The target was a bacterial DUF1499 domain-containing protein.

Target sequence: MVAKFFAGKRPDSLGVKGNQLGGCPDSPNCVCSHLSAMDKVHSIDPISYNSSAAEAIAKIKTIVQAMPKTQIIAETDNYLYAEFTSQLMGFVDDVEFLVYDNPKVIHVRSASRLGRSDLGVNRKRIEEIRSQFNR

Starting minibinder sequence: DDEVLRRIQKLPNKEELLEMLRRLQRYARELIEARRNGADGEEIDELFSEAAALEREIMRLVRRGERNQ

Folding the sequences together gives this model.
């Protein structure tokens, strides 16, 4: 498969602005924990933690690095951005984590670069990571 | 990128999985051609979504087959 052709363009909306991750476009292939629970298409719960913020982000990094076809793109003391690439077609989803100290939660955003429907892939990814984070 | 193909060859349902992989390759060719020909965004998005869904199903079945061996 020609992974480069289907990777899409890395979006400009990534990163932290105003101590928040970006929101979601209209397309349903995005989840973000900053959004209202009334937005049932895009909202998702942040990941709760009870350790230090440094321990929380390190644990996320370990989980992400153990998952297939992942690459850490950016990393700070409280922020992690990884690309997830599909095994066959090379589709890329952008996955971001931002750790808050008060309340102790990890905000998340997982979004596909291309297409509209993801059949819940981005949500399932975050729920799998939450499950591994909690045991 | 022959790792997945090698994994499929070891499975009892390899004929079905190979046919699904051929369907995915047809989607890849359609997407390449649609992008070159300037197809509208909705048509391209639908093709991407269908290809992604098929890929996920292929990989689900491969992993399930490997667990059952």

All structures and effects on binding described here were predicted by computation, and none was measured.

The first mutant combined S49K and E55D in the binder's third helix, and it was predicted to bind far worse than its parent, the starting design. In the parent, S49 hydrogen-bonded to the backbone of target S117, while E55 hydrogen-bonded to target S86 and the backbone of the following loop, Q87, L88 and M89. The mutant could not be placed reliably on the target, so there were no new contacts to read. Aspartate keeps the charge but is a methylene shorter and may have fallen short of the loop, although the lysine could also have been responsible.

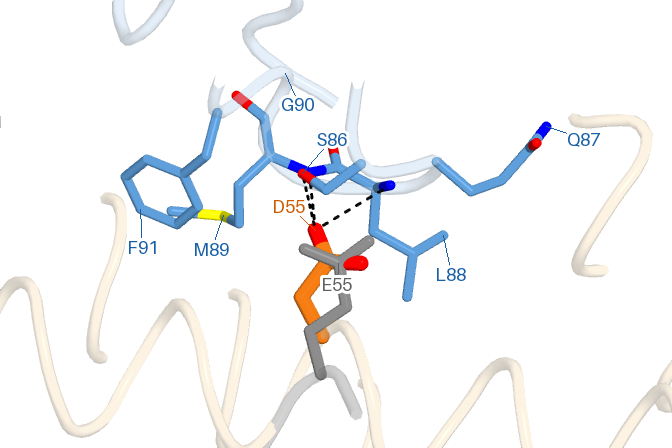
The E55D change, with the old side chain in gray, the new one in orange and target residues S86 to F91 in blue. The close-ups each come from a single predicted structure, whose polar contacts are dashed; the text counts only contacts that most of the models share.

Pairing L31F in helix 2 with F48M in helix 3 made the design less likely to bind, by the model. Both positions kept their partners, 31 against target F6 and 48 against target F6, F91 and L114. Elsewhere, binder A28 lost target F6 and M89, binder S49 lost its packing on target S117, and binder R56 picked up target D118. Moving aromatic bulk from one helix to the other may have disturbed how the pair sat on this hydrophobic patch.

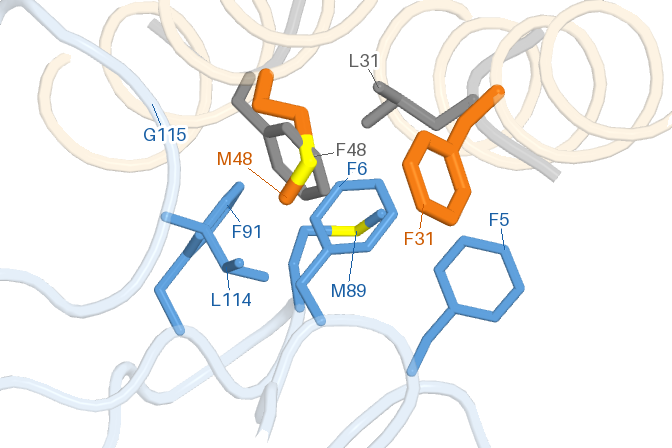
L31F and F48M with target F5, F6, M89, F91 and L114.

With E55L and R56N, neighbors on helix 3, the binder was predicted to bind far worse. The parent's R56 lay against target V121, near the like charge of target K124, so a neutral residue there might have relieved some repulsion. Leucine at 55, however, had no side-chain group to hydrogen-bond with the target's S86 to M89 stretch. That seemed the likelier cause, but no dependable complex emerged in which to check it.

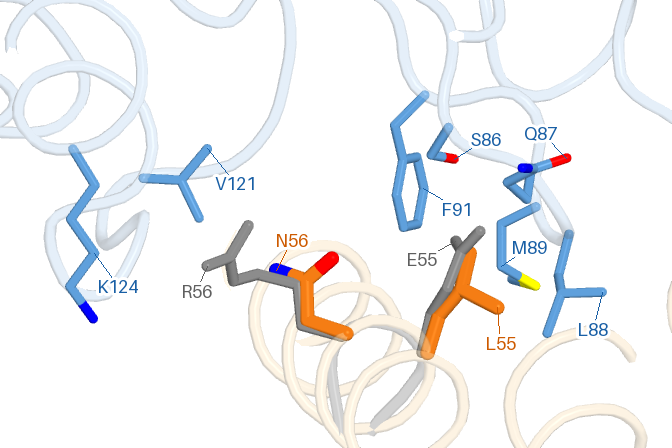
E55L and R56N, laid onto the parent's pose, with target S86 to M89, V121 and K124.

D45E with R56M, both in helix 3, left predicted binding about the same. The longer acid at 45 rested on target G115 and R116 just as aspartate had. Methionine at 56 exchanged target V121 for L119 and removed the positive charge near target K124. Unless the two changes offset each other, that repulsion had apparently cost little. The starting design remained the parent.

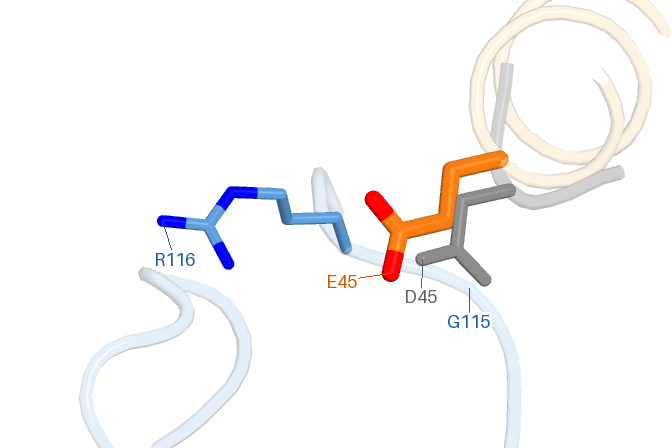
D45E beside target G115 and R116.

The single change S49D was predicted to bind better. Serine had reached only target S117, whereas aspartate lay along target G115, R116 and S117 and hydrogen-bonded to the backbone of both R116 and S117. A carboxylate is a good acceptor for the exposed amide groups of a loop, and this fuller engagement probably accounted for the gain. The positive charge of target R116 may have helped, though no salt bridge was seen. The S49D mutant became the parent.

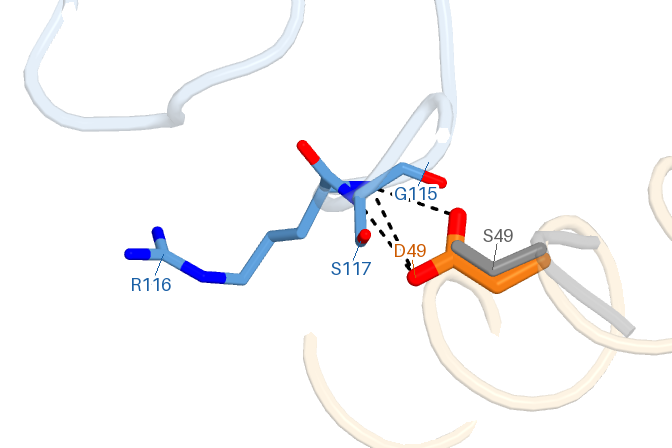
S49D with target G115, R116 and S117.

On this new parent, E55L together with M59N was far less likely to bind, by the model. Binder M59, a helical turn beyond E55, had leaned on target Q87 and L88, so both changes fell against the same loop, and the mutant found no well-defined position on the target. The shorter, polar asparagine may have given up useful packing, but the feature shared with the earlier E55L mutant was loss of the glutamate.

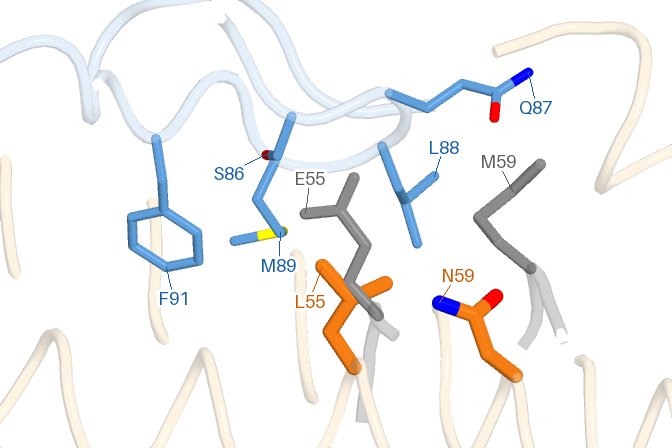
E55L and M59N with target S86 to M89 and F91.

Q25K, in helix 2, made no appreciable difference to predicted binding and was not kept. The parent's glutamine only grazed target M1, and the lysine made no lasting contact with the target. At this rim of the interface, the added charge could presumably stay in solvent.

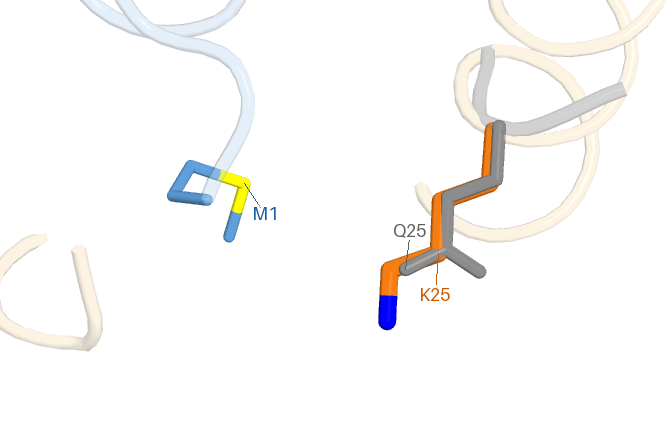
Q25K near target M1.

The helix 1 change V4L was predicted to bind worse. Leucine touched target L88 as valine had, but binder L21 lost its contact with that same residue, and binder E55 no longer packed against target S86. The larger side chain seemed to have nudged the fit around the loop without gaining a new partner.

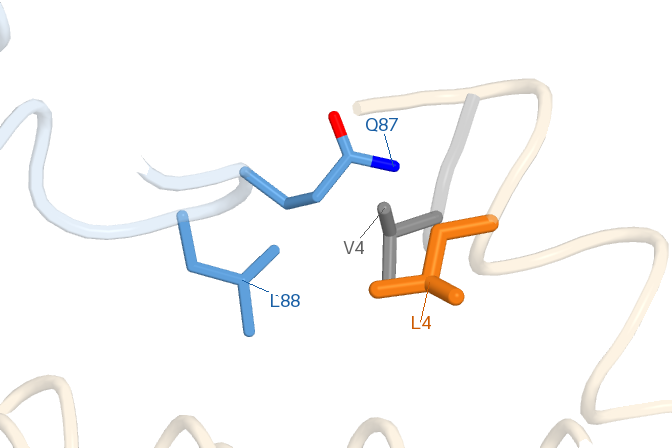
V4L beside target Q87 and L88.

By the model, E55F alone left the design far less likely to bind. The glutamate's hydrogen bonds to target S86 and the loop backbone were impossible for a phenyl ring, and no trustworthy bound arrangement was found. This mutant isolated position 55. Although target L88 and M89 made the neighborhood look hydrophobic, the site apparently needed an acceptor for the loop's polar groups, and it may also have lacked room for a ring.

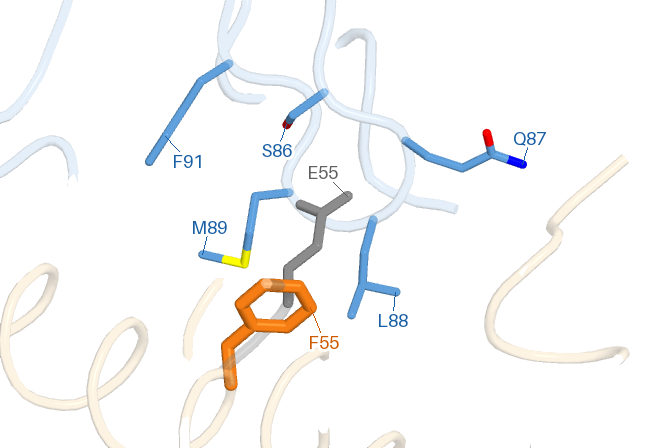
E55F with target S86 to M89 and F91.

A mutant carrying F48Y and D49T, adjacent in helix 3, was predicted to bind worse. Tyrosine kept target F91 and L114, traded target F6 for G115, and added a hydrogen bond to the L114 backbone. Threonine only brushed the target's G115 to S117 loop, without the backbone hydrogen bonds that aspartate had made. Their loss was the more plausible explanation, though this pair alone could not separate the two changes.

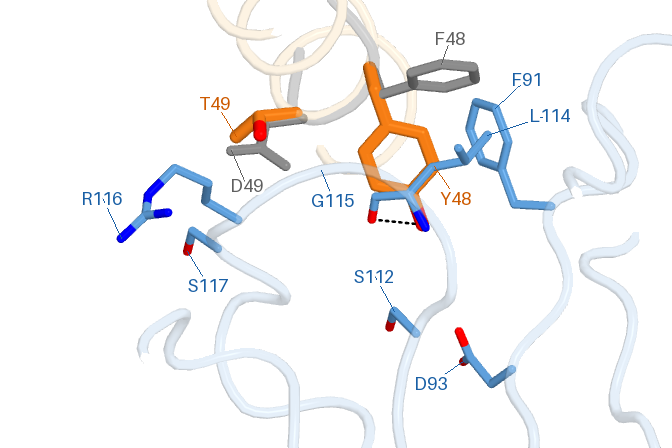
F48Y and D49T with target F91 and L114 to S117.

With Q25L, the design was about as likely to bind as the parent, by the model. The glutamine's glancing contact with target M1 gave way to a leucine with no consistent partner. Since neither a charged nor a hydrophobic replacement had mattered, position 25 appeared to contribute little.

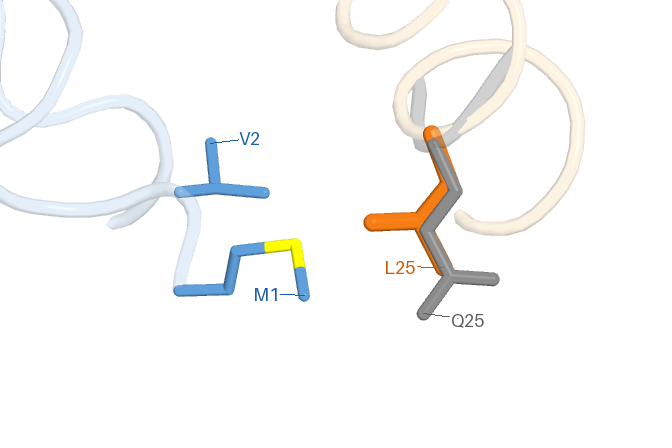
Q25L near target M1 and V2.

D1Y, at the binder's N-terminus, was predicted to bind worse. Aspartate had only skimmed target M1 and L88, whereas tyrosine settled against L88, and binder M59 lost its contact with target Q87. As with V4L, extra bulk near target L88 came with a loss elsewhere on that loop, suggesting that the new packing had disturbed the existing fit.

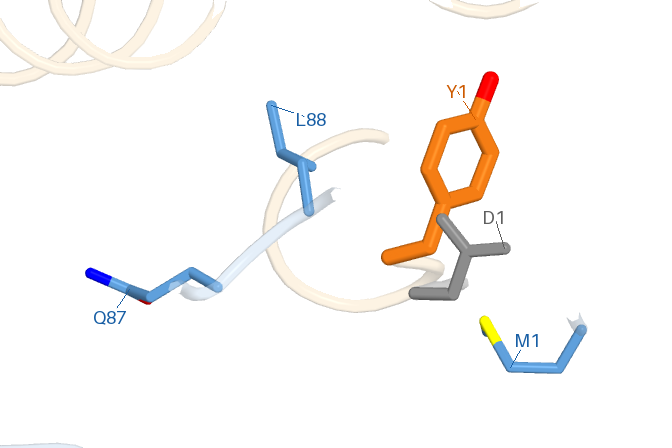
D1Y with target M1, Q87 and L88.

Introducing E55Y and I58W into helix 3 gave a mutant predicted to bind far worse. In the parent, I58 sat against target L88, beside the hydrogen bonds made by binder E55. The mutant could not be positioned with any certainty. Two large rings may have crowded the loop, but given the result for E55F, replacing the glutamate could have been enough. The parent still carried only S49D.

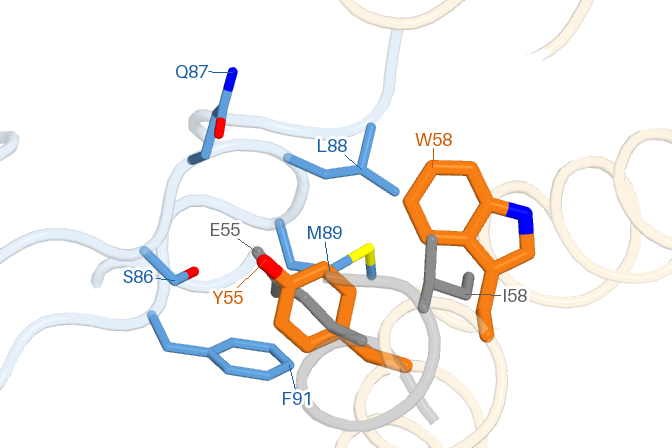
E55Y and I58W with target S86 to M89 and F91.

The combination of D1S and F48Y was more likely to bind, by the model. The small serine rested on target M1, which aspartate had scarcely reached. Tyrosine again kept target F91 and L114 and exchanged F6 for G115, this time without a hydrogen bond to the L114 backbone, so that bond could not explain the gain. Neither change was tested alone, and the credit belonged to the pair. The result did strengthen the suspicion that D49T had been the liability in the earlier F48Y mutant. Both changes joined S49D in the new parent.

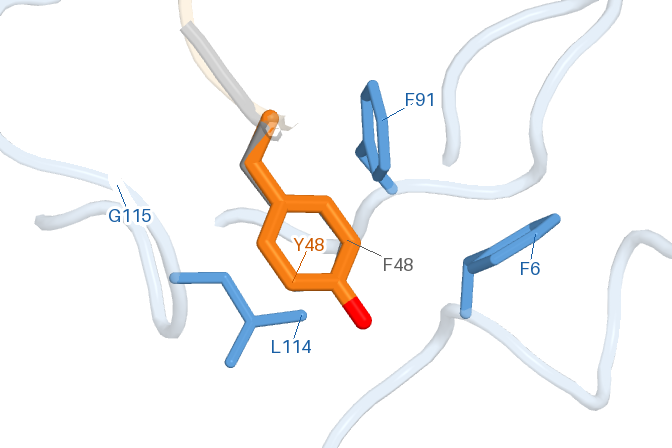
F48Y among target F6, F91, L114 and G115.

R56L was predicted to bind about as well as this parent and was not carried forward. Arginine had contacted target V121, and leucine kept that contact while adding target L119. As with the earlier methionine, reaching L119 brought no evident benefit, so this position seemed tolerant of either a charged or a hydrophobic side chain.

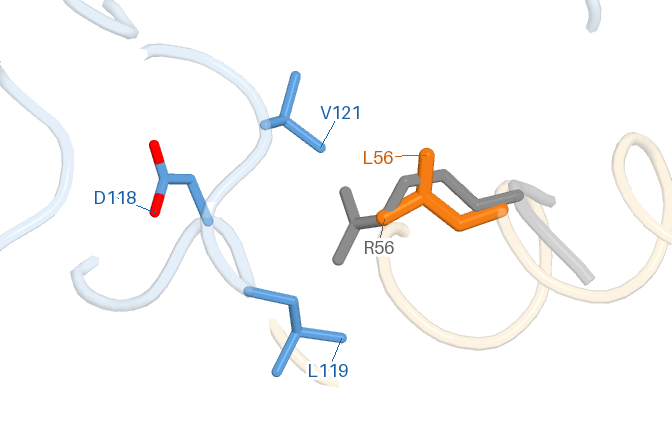
R56L with target D118, L119 and V121.

S1L at the N-terminus, together with L24W in helix 2, made the design far less likely to bind, by the model. Leucine at position 1 lost the serine's contact with target M1 and hardly reached target L88. Binder L24 had fitted against target M1, L88 and M89, and tryptophan retained only L88 and M89. The losses spread: binder Q25 came away from target M1, binder E55 lost its packing on target M89, and binder M59 lost target L88. The bulky indole may have wedged the surfaces apart, although S1L could have shared the blame.

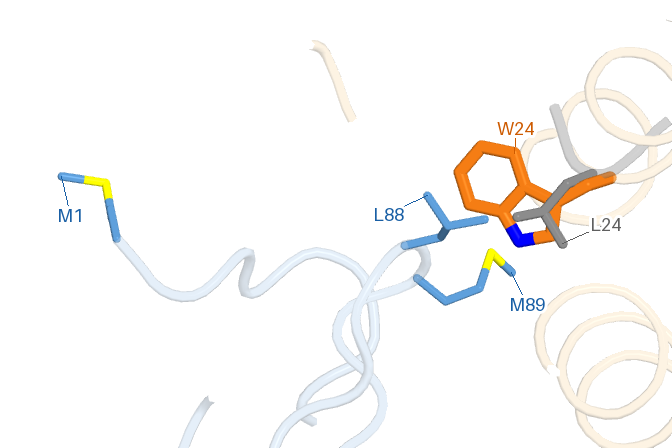
L24W with target M1, L88 and M89.

The best design overall therefore carried D1S, F48Y and S49D, and it was predicted to bind far better than the starting minibinder.

Final sequence: SDEVLRRIQKLPNKEELLEMLRRLQRYARELIEARRNGADGEEIDELYDEAAALEREIMRLVRRGERNQ

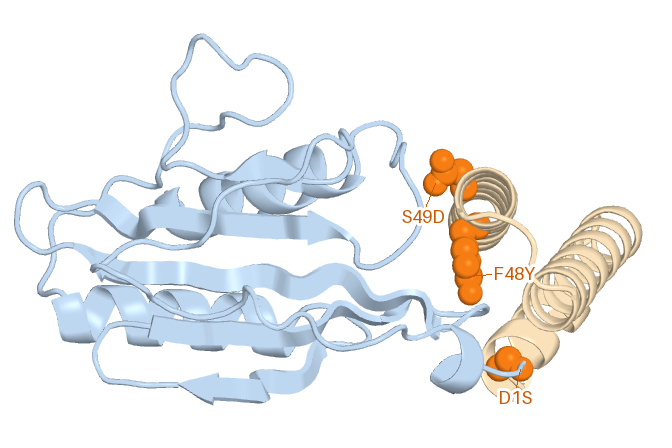
The whole final complex, with the target in pale blue, the binder in pale orange and the side chains changed by D1S, F48Y and S49D as orange spheres.

Taken together, the predictions favored a binder that offered a carboxylate to the backbone of each of two target loops. Glutamate at binder position 55 served target S86 to M89, and every mutant that replaced it, whether with aspartate, leucine or an aromatic residue, was predicted to bind far worse. Aspartate at position 49 served target G115 to S117 and was the only change that improved predicted binding on its own. In the final complex, binder R35 and D45 also hydrogen-bonded to the backbone of target F5 and G115, respectively.

Around these anchors, the predictions favored closely fitted hydrophobic packing. An aromatic residue at binder position 48, tyrosine in the best design, met target F91 and L114, with the small A51 and A52 also against F91. Binder A28, L31 and I32 covered target F6, while binder V4, L21, L24, I58 and M59 enclosed target L88. Positions 25 and 56 tolerated the replacements tried but gained nothing from them. The changes to avoid, by the model, were giving up either anchoring carboxylate and adding bulk around target L88, where serine at binder position 1, valine at 4 and leucine at 24 appeared to be large enough.